Stepwise changes to an antibody Fv against a PqqD family chaperone

The target is the PqqD family peptide modification chaperone from Paenibacillus macerans, possibly one domain of it.

Target sequence: MSNICKKIKSPCHKVQDDLYLVLSPVGNMVALNESLYFIWDNCNGRKSSHDMAVKLYDLCTNKHEININQMESDIDDAIVSLLEDQLIVRV

The starting binder is an antibody Fv, with heavy chain (HC) and light chain (LC) each numbered sequentially as shown: VH: QVHLQQSGAELLRPGTSVKMSCKASGYVLVFDKIGWTKQRPGHGLEWIGDIRLGDGKTNYNEKFKGKATLTADKSSSTAYMQFSSLTSEDSAIYYCARWPIGGGRTYGFDYWGQGTSVTVSS VL: DIILTQDELSNPVTSGESVSISCRSSKSLLHKLGTSLLNWFLQRPGQSPQLLIYLASNRASGVSDRFSGSGSGTDFTLEISRVKAEDVGVYYCQQIFEFPLTFGGGTKLEIK

The two are predicted to dock like this:
């Protein structure tokens, strides 16, 4: 089953490379690295984990070493984390 | 996932140079940074600098400017660190790492390479 | 440069006890958004450093809940409950508030 999610509009500040601070709707300050920020920002209520894997693949320096199924699995794990942090909701 | 594999141990004479490597495997993104740290017995850990793999942008600890040169080969996802004019004070273990500056959730990352031992002897 | 000071543990720790490791910063590490930019690492004998705690209080992925971080600004603590043999090593704090990034001198944990 595809993980189709939509990000909750939340204040976000880039502190430095690879560090974003996001204020969740329940008032928790959540830290995102660049990858989690990219995934969170791409949760628009329409993209599947595969759709996001295609976009993330374009950002890789080592495409020839990549198993896209593993990337989708890692994106599913990231979605679980973002759901636990209350930064996205399932659609 | 990122695994960082560092080049092997080096035994070198004073006044020479060394270039060590740090190869990232697994999927590696253009905005990822590789940081370098020096560890000598009794001296703890010192940050040397970092490099962004996508464009080669560097940050150096001022203490190591002129001593260390950081480069990257984007096509092979490999970062390099070159030390010049070696002295006995350069004998150390050198680690590369994808710095957890954000410290966010990981996907089972190994954040640090295994280290490269450099010994400078007369 | 920001200096991080870590106290030594004076004696080996008995297995199953709790231990607290301190880190004090020469400058406040508190970001204007309310989080402190301090990390904790463990380096086990013969191994590379491993991230334990990021941003003062957040456990890294896969790190046991026996580890907890607390503190803000200039004073930080790493708490280790029910200490086990696998916890032996040197614990380092690291600030990421400003360049150059700096580490504390380390706190060695030994089990008796």
């Amino acid at each position: 089953m595809s993980n189709i999610c939509k990000k909750i509009k939340s204040p976000c500040h880039k502190v430095q490379d690879d560090l974003y601070l996001v204020l969740s709707p329940v008032g928790n300050m959540v830290a995102l690295n660049e990858s989690l920020y990219f995934i969170w920002d791409n949760c628009n209520g329409r993209k599947s984990s595969h759709d996001m894997a295609v976009k993330l693949y374009d950002l890789c320096t080592n495409k020839h070493e990549i198993n896209i199924n593993q990337m989708e699995s890692d994106i599913d794990d990231a979605i679980v984390s973002l759901l636990e942090d209350q930064l996205i909701v399932r659609v | 996932q990122v695994h960082l594999q560092q080049s092997g141990a080096e035994l070198l004479r004073p006044g020479t140079s060394v270039k060590m490597s740090c190869k990232a495997s697994g999927y590696v993104l253009v905005f990822d940074k590789i940081g370098w740290t020096k560890q000598r017995p009794g001296h703890g850990l010192e940050w040397i600098g970092d490099i962004r793999l996508g464009d080669g942008k560097t940050n150096y600890n001022e203490k190591f400017k002129g001593k260390a040169t950081l480069t990257a080969d984007k096509s092979s996802s490999t970062a390099y660190m070159q030390f010049s004019s070696l002295t006995s004070e350069d004998s150390a273990i050198y680690y590369c790492a994808r710095w957890p500056i954000g410290g966010g959730r990981t996907y089972g990352f190994d954040y640090w390479g295994q280290g490269t031992s450099v010994t400078v002897s007369s | 440069d920001i200096i991080l000071t870590q106290d030594e543990l004076s004696n080996p720790v008995t297995s199953g006890e709790s231990v607290s490791i301190s880190c004090r910063s020469s400058k406040s590490l508190l970001h204007k958004l309310g989080t402190s930019l301090l990390n904790w690492f463990l380096q086990r004998p013969g191994q590379s450093p491993q991230l334990l705690i990021y941003l003062a209080s957040n456990r890294a992925s896969g790190v046991s809940d026996r580890f907890s971080g607390s503190g803000s600004g200039t004073d930080f603590t790493l708490e280790i409950s029910r200490v086990k043999a696998e916890d032996v090593g040197v614990y380092y704090c690291q600030q990421i508030f400003e360049f150059p990034l700096t580490f504390g001198g380390g706190t060695k944990l030994e089990i008796k």

Structures and binding outcomes alike are computed by a prediction model; none has been measured in a laboratory.

If HC p.Lys33Ala/LC p.His31Phe goes ahead, the baseline is predicted to remain the better binder of the target. HC Lys33, in CDR-H1, forms a salt bridge with target Asp17; Ala33 makes no steady contact. In CDR-L1, LC His31 rests on target Val15, and Phe31 adds His13 and Leu21. The lost charge pairing probably outweighs that gain. The baseline stands.

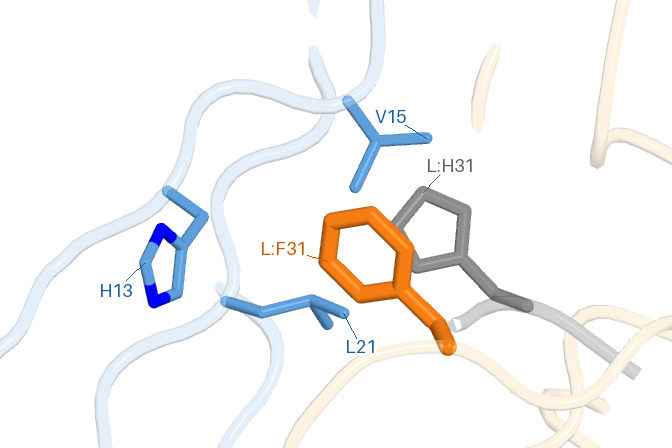
LC p.His31Phe in close-up, with the old side chain gray, the new one orange and target His13, Val15 and Leu21 blue. Only one of the repeated predictions is pictured each time, with dashes for its possible hydrogen bonds; the text counts only contacts that most of the models share.

What HC p.Val28Glu/LC p.His31Asn does to binding is, by prediction, weaken it. HC Val28, in CDR-H1, bonds through its backbone to target Thr61 and Asn62 while its side chain rests on Asn62. Glu28 keeps the backbone bonds but loses the side-chain packing. LC Asn31 has only marginal contact with Val15 and Leu21. Smaller or more polar side chains may simply cover less here. The baseline is kept.

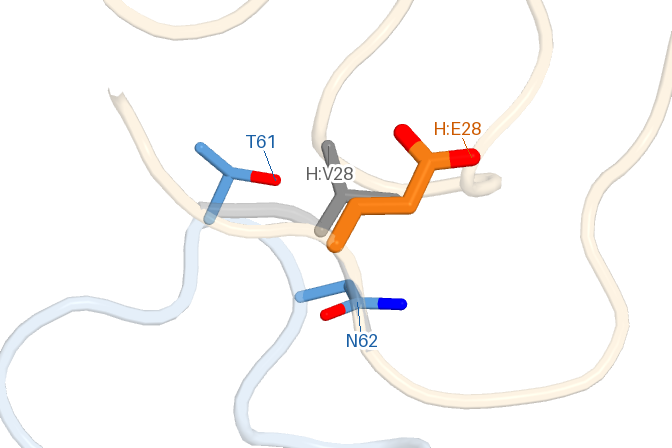
HC p.Val28Glu beside target Thr61 and Asn62.

In the HC p.Tyr27Phe/p.Tyr107His variant, the bond with the target is predicted to be weaker than in the baseline. Tyr27, in CDR-H1, packs against target Ile66, Met71 and Asp74 and hydrogen-bonds to Asp74. Phe27 lacks the hydroxyl, so that bond goes, as does the Ile66 contact. In CDR-H3, Tyr107 covers Leu36, Asp74 and Ala78, whereas His107 makes only slight contact elsewhere. The two losses cannot be separated, and the baseline is unchanged.

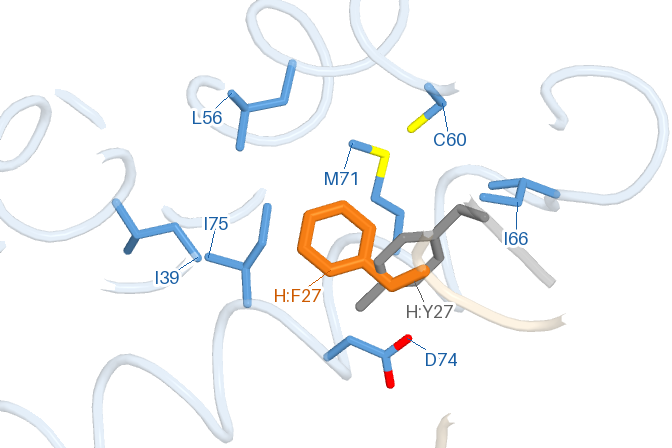
HC p.Tyr27Phe, with target Ile66, Met71 and Asp74 among the residues drawn.

Here HC p.Leu29Lys/p.Gly102Ser/p.Gly104Asp with LC p.Thr35Ser is examined. Binding to the target is predicted to be greatly diminished by it. HC Leu29, in CDR-H1, sits against target Leu56, Leu59 and Cys60; a charged lysine is likely to suit that greasy patch poorly. The model gives no dependable placement for this variant, so its new contacts, including those of the CDR-H3 and CDR-L1 replacements, cannot be read. The baseline carries on.

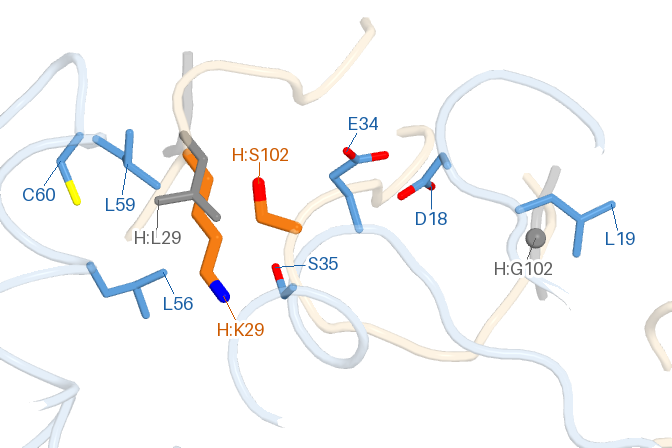
HC p.Leu29Lys and p.Gly102Ser laid onto the earlier design's pose, near target Leu56, Leu59 and Cys60.

The HC p.Gly102Leu/LC p.Leu55Phe variant's grip on the target is predicted to be no tighter or looser than before. In CDR-H3, Gly102 has no steady contact, while Leu102 reaches target Ile39, Leu56, Met71, Asp74 and Ile75. In CDR-L2, Phe55 keeps Leu19 and adds Ala31. Meanwhile HC Leu29 gives up Leu59 and Cys60, which may offset the new hydrophobic contacts. The baseline is not replaced.

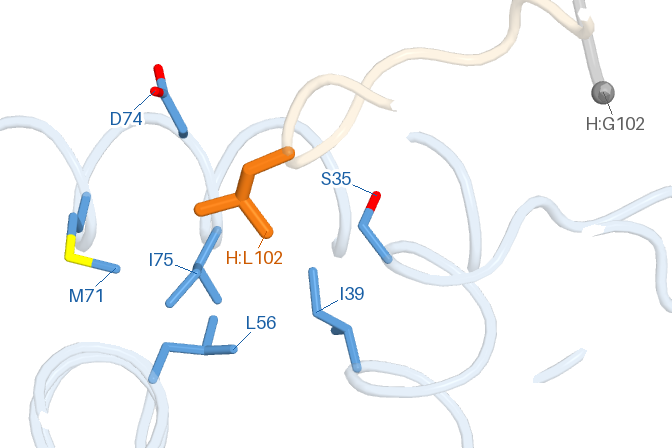
HC p.Gly102Leu with the old binder laid onto the new pose, near target Ile39, Leu56, Met71 and Ile75.

Against the target, HC p.Phe31Glu/LC p.Thr35Val makes for a far worse binder, according to the prediction. HC Phe31, in CDR-H1, lies against target Glu34. Glu31 would bring a second negative charge to that spot, and repulsion is a plausible cause. LC Thr35, in CDR-L1, touches Leu21 before the change. No reliable pose emerges for the variant, so the contribution of Val35 is unknown. The baseline remains.

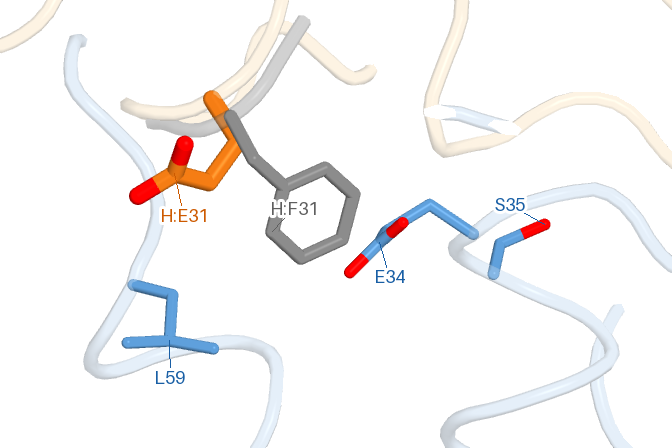
HC p.Phe31Glu beside target Glu34, Ser35 and Leu59.

If HC p.Val28Ile/p.Gly104Leu/p.Tyr107Arg with LC p.Leu55Gln goes ahead, the baseline is expected to be the better binder of the target. Ile28 preserves the contacts of Val28. In CDR-H3, Leu104 gains target Ser35, Ile39, Leu56 and Asp74, but Arg107 trades the packing of Tyr107 for a salt bridge with Asp85. LC Gln55 exchanges Leu19 for Ala31 and hydrogen bonds to the backbone of Met29 and Ala31. The whole pose shifts, and the contacts do not settle which replacement costs most. The baseline holds.

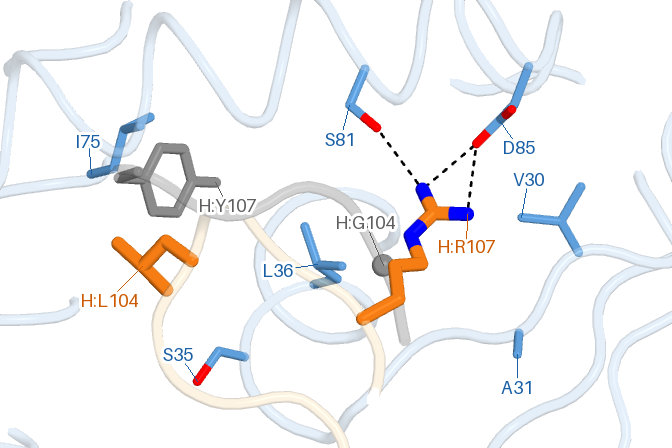
HC p.Tyr107Arg and p.Gly104Leu with the old binder laid onto the new pose, near target Ala31, Ser35, Leu36 and Asp85.

What HC p.Leu29Tyr/p.Lys33Phe does to binding is, by prediction, strengthen it greatly. Tyr29 keeps target Leu56, Leu59 and Cys60 and adds Met71. Phe33 still packs on Asp17 but cannot form the salt bridge, and HC Arg52 loses its own bridge to Asp17. The larger aromatic ring at 29 may more than repay that lost charge pairing, though the pair was not split. Both replacements enter the baseline.

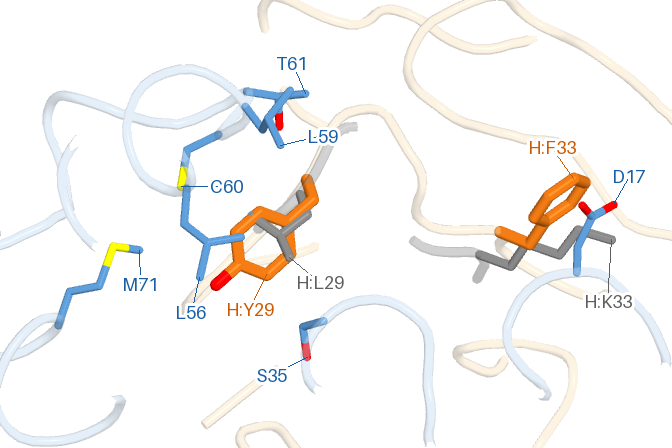
HC p.Leu29Tyr and p.Lys33Phe, with target Asp17, Leu56, Leu59, Cys60 and Met71 among the residues drawn.

In the HC p.Arg105Glu/p.Tyr107Gly variant, the bond with the target is predicted to be weaker than in the baseline. Arg105, in CDR-H3, now pairs its charge with target Asp85 and bonds through its backbone to Ala31. Tyr107 packs across Ser35, Ile39, Leu56, Asp74, Ile75 and Ala78. Neither Glu105 nor Gly107 keeps a steady contact. Reversing one charge and deleting one large side chain would both plausibly hurt. The baseline is retained.

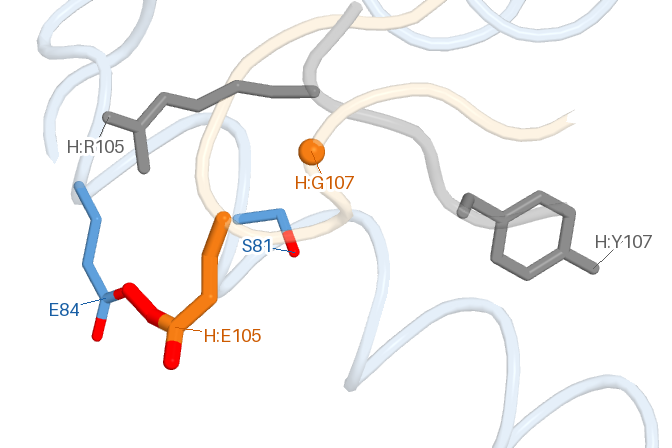
HC p.Tyr107Gly and p.Arg105Glu with the old binder laid onto the new pose, near target Ser81 and Glu84.

Here HC p.Gly26Ser/LC p.Leu37Arg is examined. Binding to the target is predicted to be greatly diminished by it. HC Gly26, in CDR-H1, bonds through its backbone to target Asn62, and LC Leu37, in CDR-L1, packs on Val15. Arginine is a poor like-for-like substitute for a greasy leucine, but no trustworthy pose is available to show what either replacement does. The baseline stays in place.

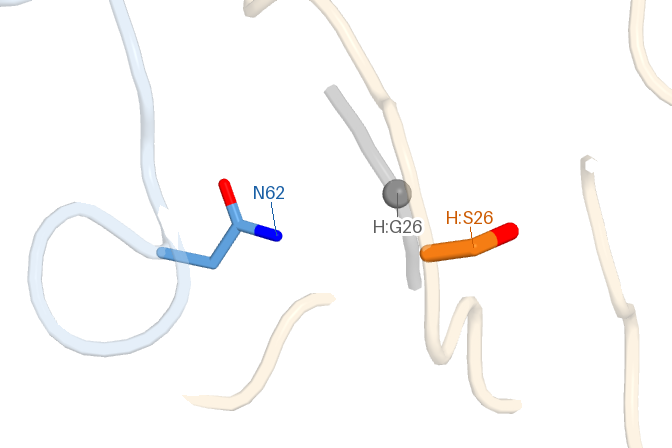
HC p.Gly26Ser laid onto the earlier design's pose, beside target Asn62.

The HC p.Gly26Ser/p.Tyr29Phe/p.Phe31His/p.Gly102Asp variant's grip on the target is predicted to be looser than before. Ser26 loses the bond to target Asn62. Phe29 retains Leu56 and gains Ser35, but leaves Leu59, Cys60 and Met71. Phe31 had covered Glu34, Ser35, Leu56 and Leu59; His31 only grazes Glu34. Asp102 adds little. The pose moves, and the reduced hydrophobic cover is a likely contributor. The baseline does not change.

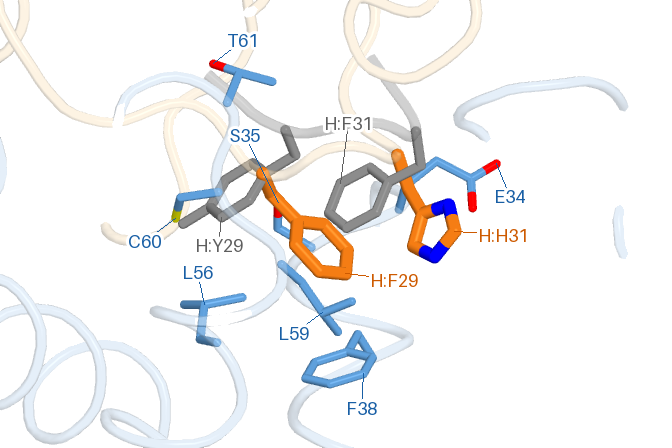
HC p.Tyr29Phe and p.Phe31His, with target Glu34, Ser35, Leu56, Leu59 and Cys60 among the residues drawn.

Against the target, HC p.Phe31Trp/p.Phe33Lys/p.Arg105Ser with LC p.Asn58Lys makes for a better binder, according to the prediction. Trp31 keeps the contacts of Phe31 and adds target Phe38. Lys33 restores the salt bridge with Asp17. Ser105 gives up the bridge to Asp85, while LC Lys58, in CDR-L2, gains a hydrogen bond to the backbone of Met29. The broader aromatic surface and the recovered charge pair may both help, but their shares are unresolved. All four replacements join the baseline.

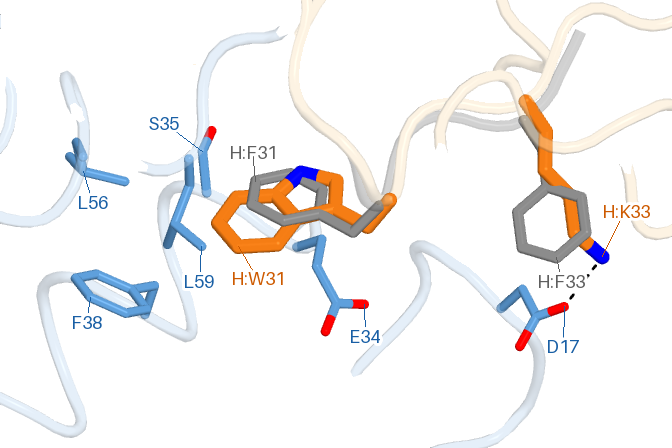
HC p.Phe31Trp and p.Phe33Lys near target Asp17, Glu34, Phe38, Leu56 and Leu59.

If HC p.Tyr29Ser/LC p.Tyr54Trp goes ahead, the baseline is predicted to be by far the better binder of the target. HC Tyr29 packs against target Leu56, Leu59, Cys60 and Met71, a surface that small, polar serine would probably cover poorly. LC Tyr54, a framework residue, rests on Ala31. The variant has no dependable pose, so the effect of Trp54 stays open. The baseline is kept as it was.

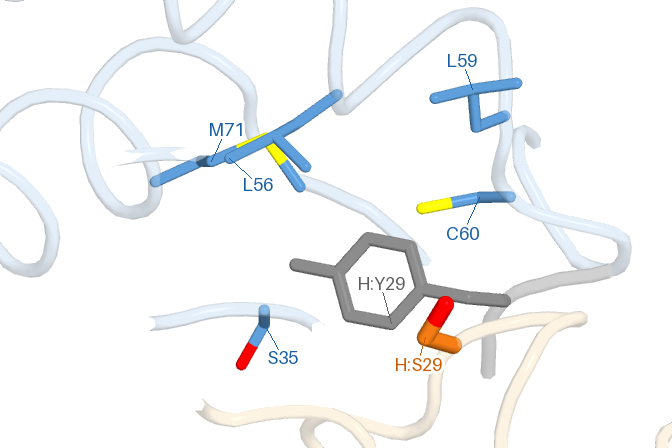
HC p.Tyr29Ser laid onto the earlier design's pose, near target Leu56, Leu59, Cys60 and Met71.

What HC p.Gly108Pro/LC p.Ala56Thr does to binding is, by prediction, leave it about as is. Gly108 lies in CDR-H3 and Ala56 in CDR-L2. Neither has a steady target contact before or after replacement, which fits the lack of effect. The baseline is left unaltered.

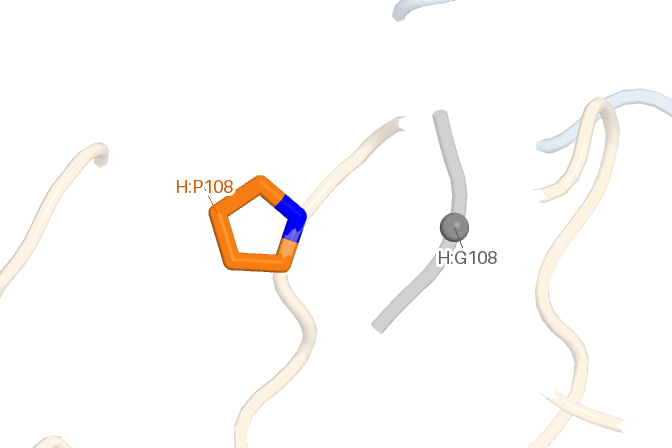
HC p.Gly108Pro with the old binder laid onto the new pose, where no target residue is close enough to be drawn.

In the HC p.Val28Arg/p.Ile101Leu/p.Thr106Ile with LC p.Ile96Val variant, the bond with the target is predicted to be far weaker than in the baseline. Arg28 keeps the contacts of Val28 with target Thr61 and Asn62, and LC Val96, in CDR-L3, keeps its backbone bond to Gln16. In CDR-H3, Ile106 even gains Asp74 and Ala78, while Leu101 loses a faint touch on Leu19. These contacts do not explain so large a drop. The baseline continues.

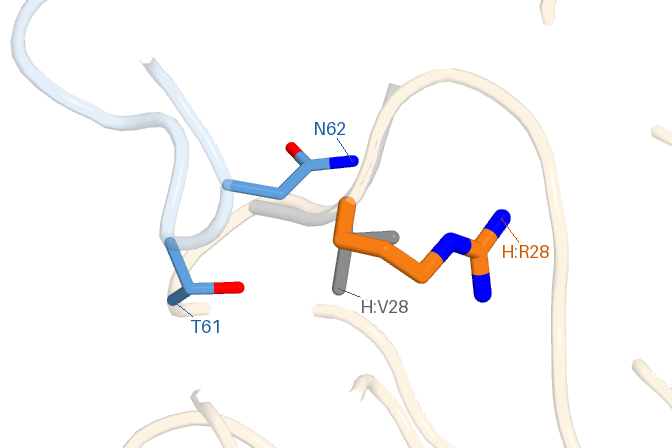
HC p.Val28Arg beside target Thr61 and Asn62.

Here HC p.Ile101Gly/LC p.Leu33Gln is examined. Binding to the target is predicted to be greatly diminished by it. Gly101 gains backbone bonds with target Glu34 and Ser35. In CDR-L1, Gln33 keeps His13 and Leu21 but drops Met29, and LC Lys58 loses its bond there too. A polar side chain is probably less at home than leucine in this greasy area, though Gly101 may share the blame. The baseline persists.

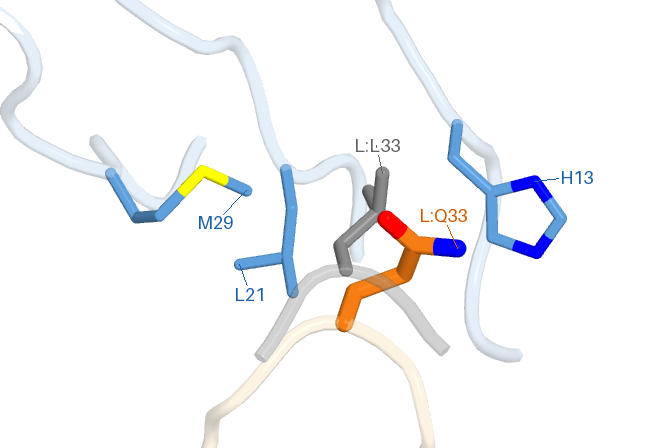
LC p.Leu33Gln beside target His13, Leu21 and Met29.

The HC p.Val28Thr/p.Val30Ala/p.Trp31Ile/p.Ile101Gly variant's grip on the target is predicted to be far looser than before. Before the change, Val30 packs on target Leu59 and bonds to it backbone to backbone, while Trp31 spans Glu34, Ser35, Phe38, Leu56 and Leu59. Trimming both side chains plausibly removes hydrophobic cover, but without a credible pose the new contacts are unknown. The baseline is not altered.

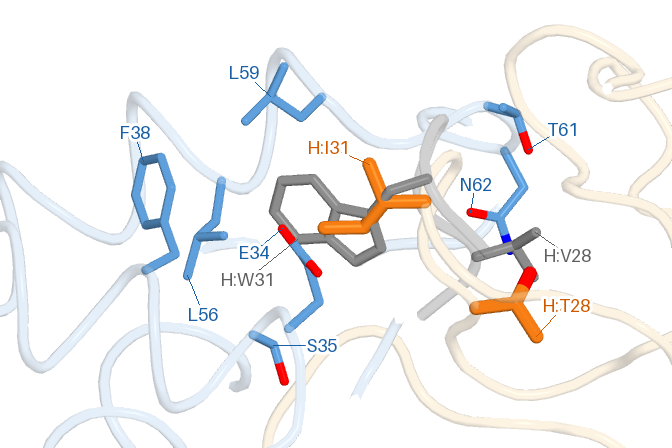
HC p.Trp31Ile and p.Val28Thr laid onto the earlier design's pose, near target Glu34, Phe38, Leu56, Thr61 and Asn62.

Against the target, HC p.Trp31Ile/p.Thr106Leu makes for a far worse binder, according to the prediction. Ile31 holds only Glu34 of the contacts made by Trp31. Leu106 gains target Ile75, where Thr106 had only brushed Leu36 and Ser81. The smaller, non-aromatic side chain at 31 is a likely cause, although Leu106 cannot be excluded. The baseline stands.

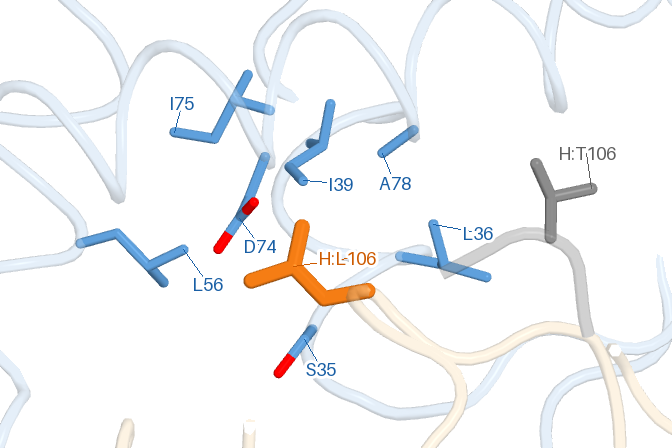
HC p.Thr106Leu with the old binder laid onto the new pose, with target Leu36, Asp74, Ile75 and Ala78 among the residues drawn.

The overall best design is therefore the one carrying HC p.Leu29Tyr/p.Phe31Trp/p.Arg105Ser and LC p.Asn58Lys relative to the start, with HC Lys33 back in place. It is predicted to bind far better than the starting design.

Final binder sequence: VH: QVHLQQSGAELLRPGTSVKMSCKASGYVYVWDKIGWTKQRPGHGLEWIGDIRLGDGKTNYNEKFKGKATLTADKSSSTAYMQFSSLTSEDSAIYYCARWPIGGGSTYGFDYWGQGTSVTVSS VL: DIILTQDELSNPVTSGESVSISCRSSKSLLHKLGTSLLNWFLQRPGQSPQLLIYLASKRASGVSDRFSGSGSGTDFTLEISRVKAEDVGVYYCQQIFEFPLTFGGGTKLEIK

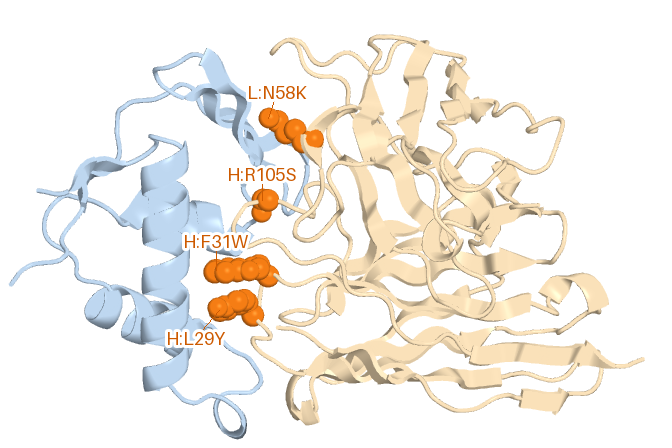
The whole final complex, with the target pale blue, the binder pale orange and the side chains that differ from the start shown as orange spheres.

For this target, the predictions favor a CDR-H1 that presents broad aromatic side chains to the hydrophobic patch around Leu56, Leu59, Cys60 and Met71. Tyr suits HC position 29, and Trp suits 31, where it also reaches Phe38. Lys, Ser and Phe at 29, and Glu, His and Ile at 31, all sit in weaker variants, though always with other replacements. Tyr27 is worth keeping for its packing and its bond to Asp74, and Tyr107 for its cover of the neighboring helix; their replacements also came in company.

Lys33 offers a charge partner for Asp17, but Phe33 appears in one improved design, so the salt bridge is helpful at most, not proven essential. Gly26 and Val28 are best left alone: their backbones bond to Asn62 and, for Val28, Thr61, and no replacement there accompanies a gain. On the light chain, a hydrophobic residue at 33 suits His13, Leu21 and Met29, and Lys58 can add a bond to the backbone of Met29. What to avoid is acidic side chains facing Glu34 or the Glu84 and Asp85 pair, and small or polar ones over the greasy patch. New contacts alone are no guarantee: Leu102 gained several without a predicted benefit.